# Mutating an antibody Fv against GH24670

The target was GH24670 from Drosophilinae: MSRYAYSDLILEAFIEFQRSMTMDEIVEYVAEMSDSSACEVRLQVDNTLTAAWLHGFVERDNDLYSLAQKVKRLPSDSNLAYR

The starting Fv, with VH and VL each numbered sequentially: VH: EVQLVESGGGLIQPGGSLRLSCAASGLTKKFYNMSWVRQAPGKGLEWVSVIFPFDDTSYADSVKGRFTISRDNSKNTLYLQMNSLRAEDTAVYYCARNRRDDVSWGQGTLVTVSS VL: DIQMTQSPSSLSASVGDRVTITCQASQDIRSWLNWYQQKPGKAPKLLIYDADDLHTGVPSRFSGSGSGTDFTFTISSLQPEDIATYYCQQLYNNPWTFGQGTRLEIK

Here is the predicted structure of the unmutated complex.
Amino acid sequence: MSRYAYSDLILEAFIEFQRSMTMDEIVEYVAEMSDSSACEVRLQVDNTLTAAWLHGFVERDNDLYSLAQKVKRLPSDSNLAYR
Amino acid sequence: EVQLVESGGGLIQPGGSLRLSCAASGLTKKFYNMSWVRQAPGKGLEWVSVIFPFDDTSYADSVKGRFTISRDNSKNTLYLQMNSLRAEDTAVYYCARNRRDDVSWGQGTLVTVSS
Amino acid sequence: DIQMTQSPSSLSASVGDRVTITCQASQDIRSWLNWYQQKPGKAPKLLIYDADDLHTGVPSRFSGSGSGTDFTFTISSLQPEDIATYYCQQLYNNPWTFGQGTRLEIK
Repeated sequence: MSRYAYSDLILEAFIEFQRSMTMDEIVEYVAEMSDSSACEVRLQVDNTLTAAWLHGFVERDNDLYSLAQKVKRLPSDSNLAYR
Repeated sequence: EVQLVESGGGLIQPGGSLRLSCAASGLTKKFYNMSWVRQAPGKGLEWVSVIFPFDDTSYADSVKGRFTISRDNSKNTLYLQMNSLRAEDTAVYYCARNRRDDVSWGQGTLVTVSS
Repeated sequence: DIQMTQSPSSLSASVGDRVTITCQASQDIRSWLNWYQQKPGKAPKLLIYDADDLHTGVPSRFSGSGSGTDFTFTISSLQPEDIATYYCQQLYNNPWTFGQGTRLEIK
């Protein structure tokens, strides 16, 4: 399981929404774009957002997420491998 | 390349209604935001409304309750329903598609609200 | 609402001059600011996004800088085709307000 699953789709959501988003909105975007259910993707999206927040790539204010200033990429695992 | 074409502008009396359309082509993403921006003759740009992915909407205070933004996904068309028009609504109306790294604009459609 | 104040309102300069336009936000907007050029009778054109990123195809004489509340737009060497009105716009929070514009003319 990738530590940064769905990072490209999450970044795409930030780019296309052009505003801060709730976890539910990001999960729904990722689910729709990956032809999955919200239930199937939520844990991995949450883990990726939490890691991005802890490392300063994403800001979190209450329940709203946004890209940190000048961030152009999120951490990713292009081959879904970790370790 | 994204292309946006507005239509539906014209001359209308105060209190009247108009519906503007914006036909979009060249969109490559399934979800995107779209906006209306207006410019009164000789004046600056004024943001009017936006529709976000999943159809959440926002409006400028000057048009809340009178204007409604909507979208028909089957036609790739954005709408602005304008009711209770006032003289101060006279402007060229642009549709725009906003991304963090790009903004596409239509060429505008003129709405004149006059007796 | 976030207010955007541009300075100056109008400006006259010679070909080859360095031109500077400023934009001040009423609160911190991070770097979420665009600069547009609008020529008479035309739709606006995006020049700079995210405060300092040059949009594809825009000449390198255009630049932007700043973050927080104070932003600067610069034309390093003014060209005749740069006659236009320039706008800043914040995209940090709705409504996505514009500055009042700066009309640029050639002496």

All structures and binding outcomes here were computed predictions, and none was measured in an experiment.

## 1. VH F54→T

VH F54, in CDR-H2, lay against target F17, E28 and Y29. Replacing it with threonine was expected to hurt binding severely, and the parent sequence was kept. The variant could not be placed reliably on the target. Threonine was probably too small to cover the helical surface that the ring had spanned.

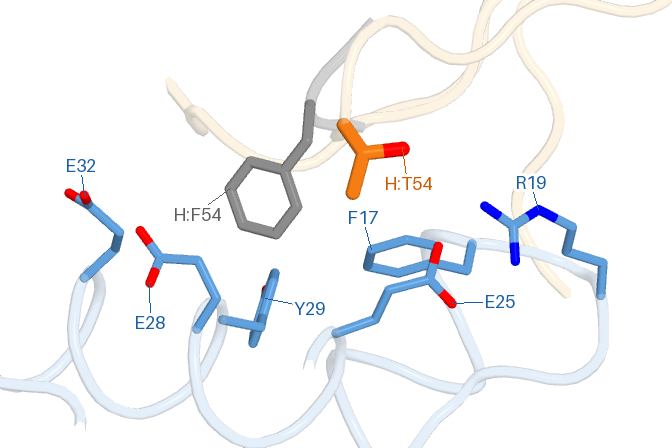
VH F54→T laid onto the parent's pose, with the old side chain gray, the new one orange, and target F17, R19, E25, E28, Y29 and E32 blue. In every panel, a dashed line is a polar contact in that particular model; the description keeps to bonds found in a majority of the models.

## 2. VL D52→L

In CDR-L2, VL D52 formed a salt bridge with target K70. Leucine here was expected to hurt and was not retained. It found no stable contact, while VL D50 lost its backbone hydrogen bond and packing with target K70, and VL W32 left target Q18. Removing a negative charge may have loosened the hold on this lysine-bearing target loop.

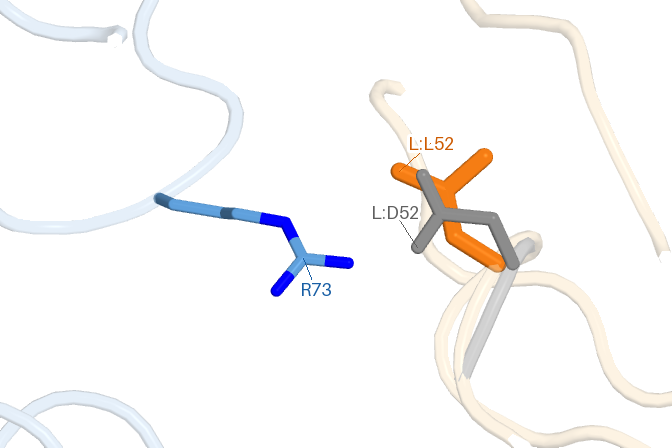
VL D52→L near target R73, with the parent laid onto the variant's pose.

## 3. VH N33→K

VH N33, in CDR-H1, made a hydrogen bond to the backbone of target E16. The mutation to lysine was expected to hurt, so the parent sequence stood.

Lysine kept that bond and added packing and a salt bridge with E16, but the binder shifted. VH K29 left target E12 for M33 and D35, and VH K30 switched its salt bridge from target E32 to E28. Accommodating the longer side chain apparently cost more than the new charge pair returned.

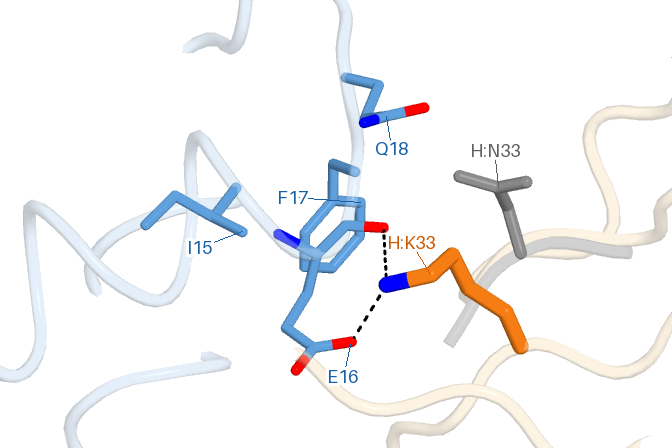
VH N33→K with target I15, E16, F17 and Q18.

## 4. VH R97→Y

VH R97 in CDR-H3 formed a salt bridge with target E16. Tyrosine was expected to hurt greatly and was discarded. No dependable binding arrangement emerged, plausibly because a neutral ring could not replace the positive charge facing the glutamate.

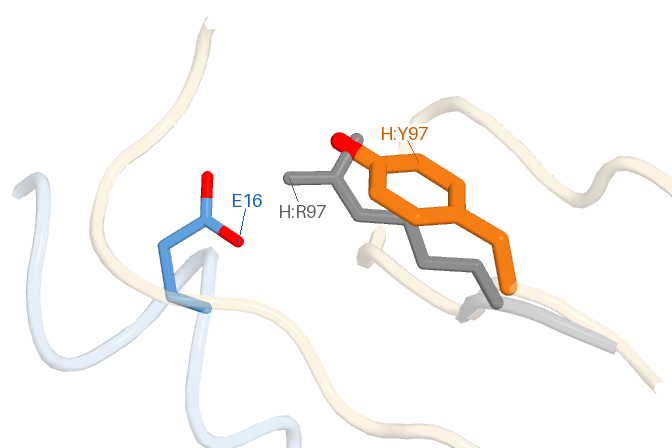
VH R97→Y laid onto the parent's pose, beside target E16.

## 5. VH R100→I

VH R100, also in CDR-H3, touched target I15 and L67, with a backbone-to-backbone hydrogen bond to I15 and a backbone hydrogen bond to Q18. Isoleucine was expected to help, and this variant became the parent sequence.

VH I100 preserved the bond to I15 and nestled against I15 and Q18, while VL W32 moved from target Q18 to L67. The arginine had made no salt bridge, so a compact hydrophobic side chain may have suited this largely nonpolar patch better.

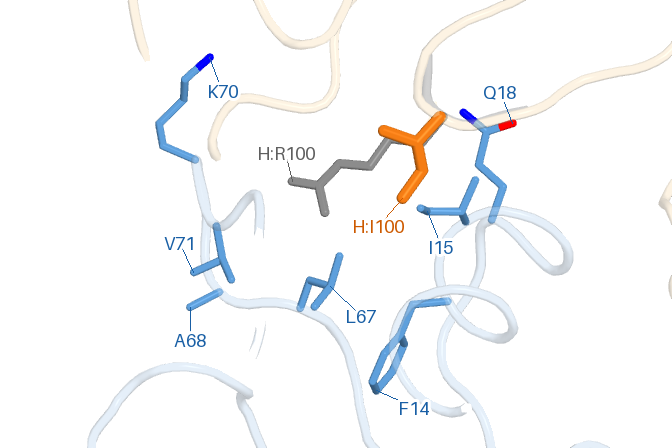
VH R100→I among target F14, I15, Q18, L67, A68, K70 and V71.

## 6. VH R99→N

The neighbouring VH R99 rested against target I15 and E16 and formed a salt bridge with E16. With asparagine expected to hurt badly, the parent sequence was unchanged. The modelled complex was too uncertain to read contacts from, but a shorter, neutral side chain presumably lacked both the reach and the charge for this site.

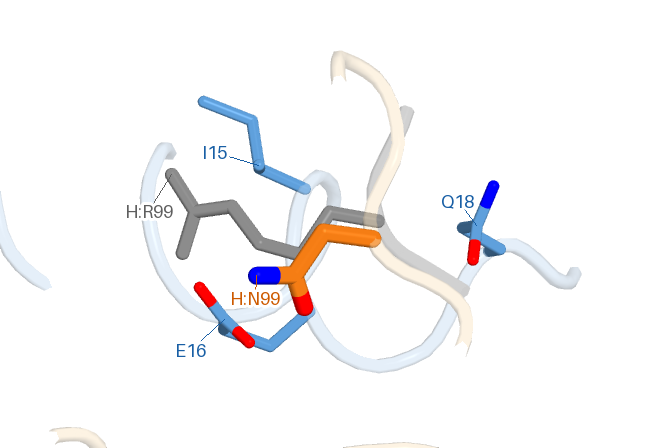
VH R99→N with target I15, E16 and Q18.

## 7. VH F52→Y

In the parent sequence, VH F52 of CDR-H2 leaned against target R19. The change to tyrosine was expected to help and was carried forward alongside VH R100→I. The new ring met R19 just as the old one had, so the contacts did not explain the gain. A hydroxyl group may simply have suited the polar surroundings.

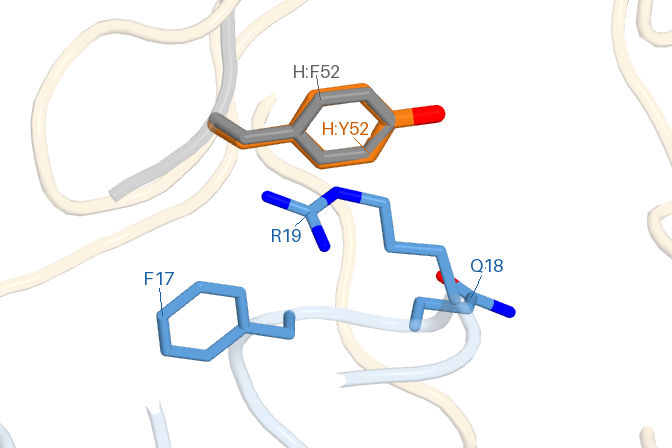
VH F52→Y with target F17, Q18 and R19.

## 8. VH F54→V

VH F54 still bridged target F17, E28 and Y29 when valine was tried in its place. This mutation was expected to hurt substantially and was dropped. Valine reached only F17 and the binder moved, with VH K29 losing its packing against target E12 and E16, and VH F31 losing target M33. Together with the threonine result, this suggested that the site needed a large side chain, and that hydrophobicity alone was insufficient.

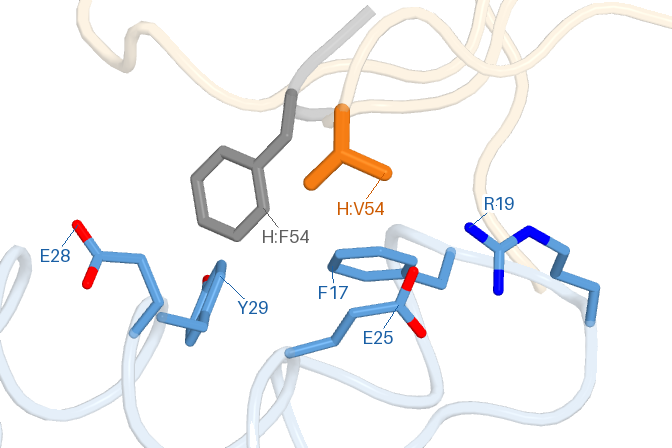
VH F54→V with target F17, R19, E25, E28 and Y29.

## 9. VL S31→Q

VL S31, in CDR-L1, had a backbone hydrogen bond with target Q69. Glutamine was expected to make little difference, and the parent sequence remained. It lay against Q69 instead, and VL W32 moved from target L67 to Q69, while VL D50 lost its salt bridges to target K70 and K72. The gains and losses may have roughly cancelled.

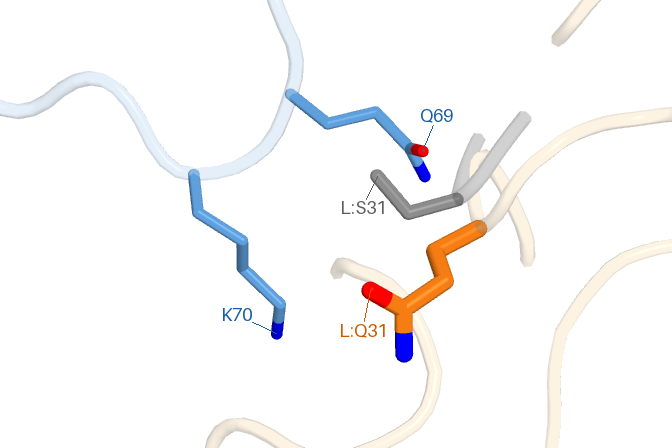
VL S31→Q with target Q69 and K70.

## 10. VL L91→Y

VL L91 in CDR-L3 only grazed target Q18. A tyrosine there was expected neither to help nor to hurt appreciably, and it was not adopted. The ring made fuller contact with Q18, while VL S31 exchanged its backbone hydrogen bond with target Q69 for simple packing. Extra contact at Q18 seemed to offer little net benefit.

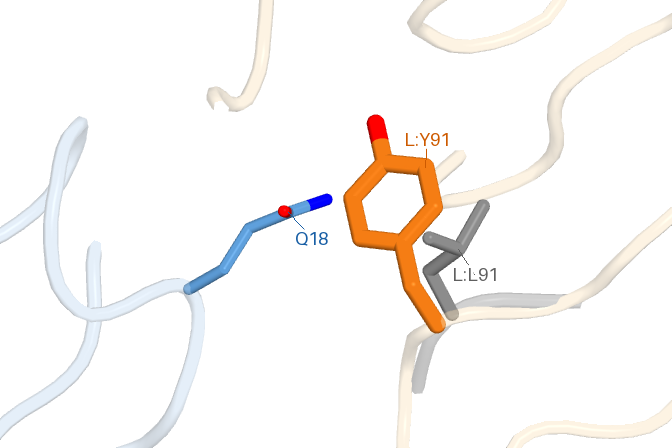
VL L91→Y beside target Q18.

## 11. VH R97→L

This variant put leucine in place of VH R97, a salt-bridge partner of target E16. It was expected to hurt heavily, so arginine stayed. As with tyrosine, the binder had no trustworthy placement. Similar outcomes for an aromatic and an aliphatic replacement pointed to the lost charge as the likely cause.

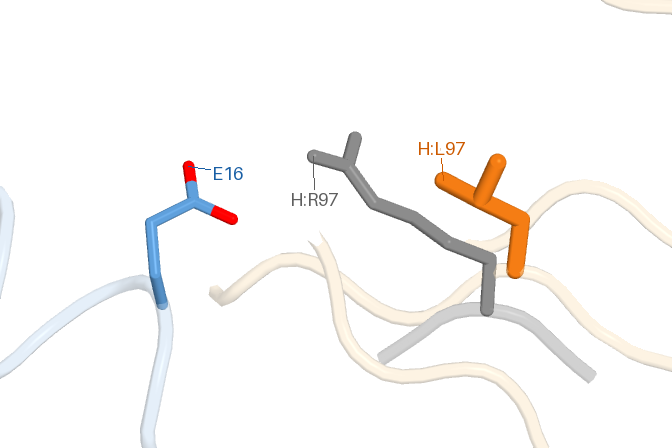
VH R97→L beside target E16.

## 12. VH R99→G

Glycine removed the VH R99 side chain, which had touched target I15 and paired with E16. The loss was expected to hurt sharply, and the variant was set aside.

Glycine only brushed I15. VH K29 gained a salt bridge to E16, and VH N33 moved its hydrogen bonding from target F17 to E16. However, VH I100 lost its backbone bond to I15, and VH F31 lost target Y29. The new interactions with E16 apparently could not stand in for the arginine.

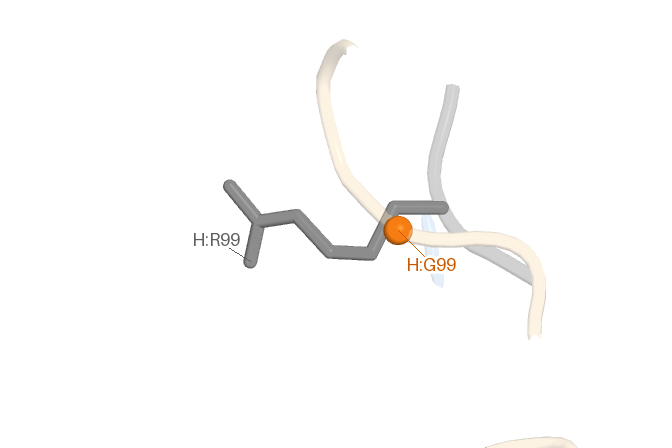
VH R99→G with the parent laid onto the variant's pose and no target residue close enough to draw.

## 13. VH P53→E

VH P53, between the two aromatic residues of CDR-H2, sat against target F17. Glutamate was expected to hurt severely and went no further. The prediction gave no reliable arrangement of the complex. A charge beside a nonpolar ring was probably unfavourable, and losing proline may also have altered the turn that positioned VH F54.

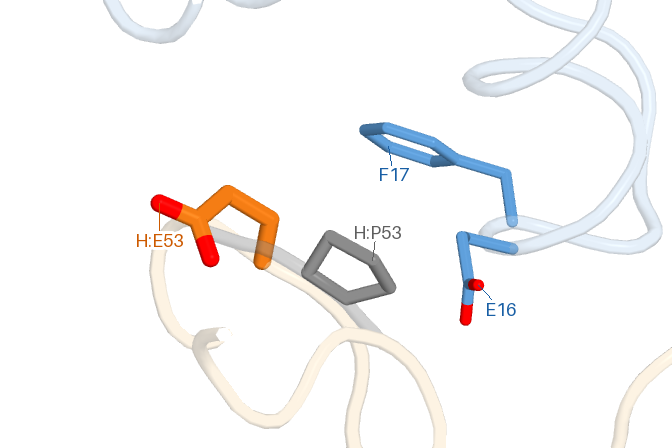
VH P53→E laid onto the parent's pose, with target E16 and F17.

## 14. VH N33→P

In the current parent sequence, VH N33 made a hydrogen bond to the backbone of target F17. Introducing proline was expected to hurt greatly, and asparagine was retained. The variant's position on the target was left uncertain. Proline cannot donate a hydrogen bond and restricts the backbone, and either property could have disturbed CDR-H1.

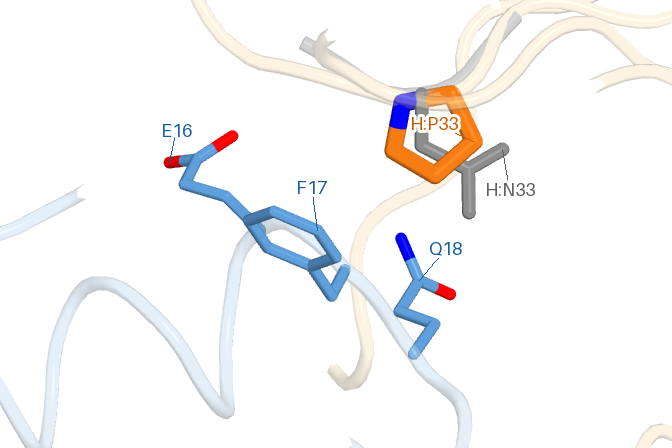
VH N33→P with target E16, F17 and Q18.

## 15. VH R99→Y

Tyrosine replaced VH R99, which contacted target I15 and E16 and was salt-bridged to the latter. The mutation was expected to hurt badly, leaving the parent sequence in place.

The ring reached I15 but did not engage E16. VH K29 traded target E16 for M33, VH N33 switched from target F17 to E16, and VH F31 lost target Y29. Since asparagine, glycine and tyrosine all fared poorly despite their different sizes, the salt bridge was probably what mattered most.

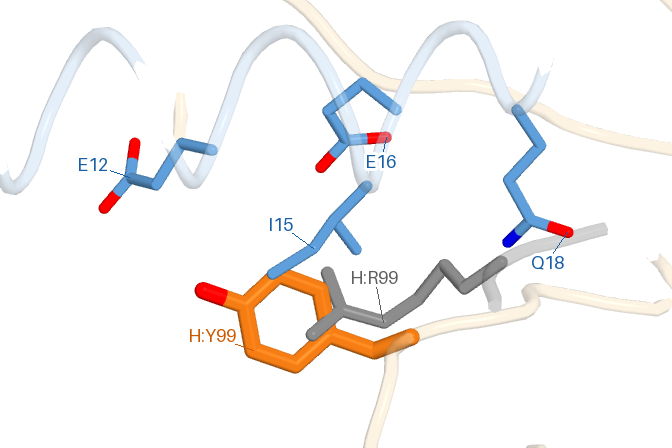
VH R99→Y with target E12, I15, E16 and Q18.

## What the predictions favoured

The best design carried VH F52→Y/R100→I, a pair expected to help binding greatly relative to the start, and its interface was modelled with confidence.

Its sequence was: VH: EVQLVESGGGLIQPGGSLRLSCAASGLTKKFYNMSWVRQAPGKGLEWVSVIYPFDDTSYADSVKGRFTISRDNSKNTLYLQMNSLRAEDTAVYYCARNRIDDVSWGQGTLVTVSS VL: DIQMTQSPSSLSASVGDRVTITCQASQDIRSWLNWYQQKPGKAPKLLIYDADDLHTGVPSRFSGSGSGTDFTFTISSLQPEDIATYYCQQLYNNPWTFGQGTRLEIK

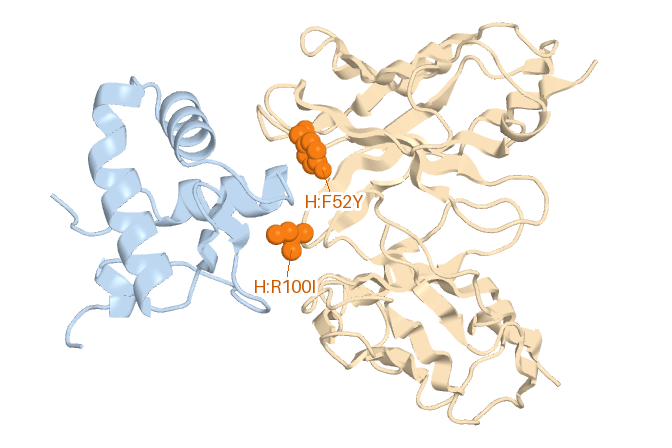
The final complex, with the target pale blue, the binder pale orange, and the VH Y52 and I100 side chains as orange spheres.

The predictions favoured arginines at VH 97 and 99, both paired with target E16. They also favoured a ring-rich CDR-H2, with VH Y52 against target R19, VH P53 against F17, and a large aromatic at VH 54 spanning F17, E28 and Y29. Hydrophobic isoleucine was preferred to arginine at VH 100, beside target I15, and a compact hydrogen-bonding asparagine suited VH 33.

Complementary charges surrounded this core. VH K29, K30 and D56 paired with target E12, E32 and R19 respectively, VL R30 met target E59, and VL D50, D52 and D53 faced the target loop bearing K70 and K72. Of these, only VL D52 was mutated, and aspartate was preferred to leucine. VL 31 and 91 tolerated the larger residues tried, without clear benefit.

The predictions argued against neutralising either arginine at target E16, shrinking VH F54, putting an acid at VH 53, or placing lysine or proline at VH 33. Added contacts alone did not ensure better predicted binding, and both helpful mutations left the charge pairs and the VH F54 contacts intact.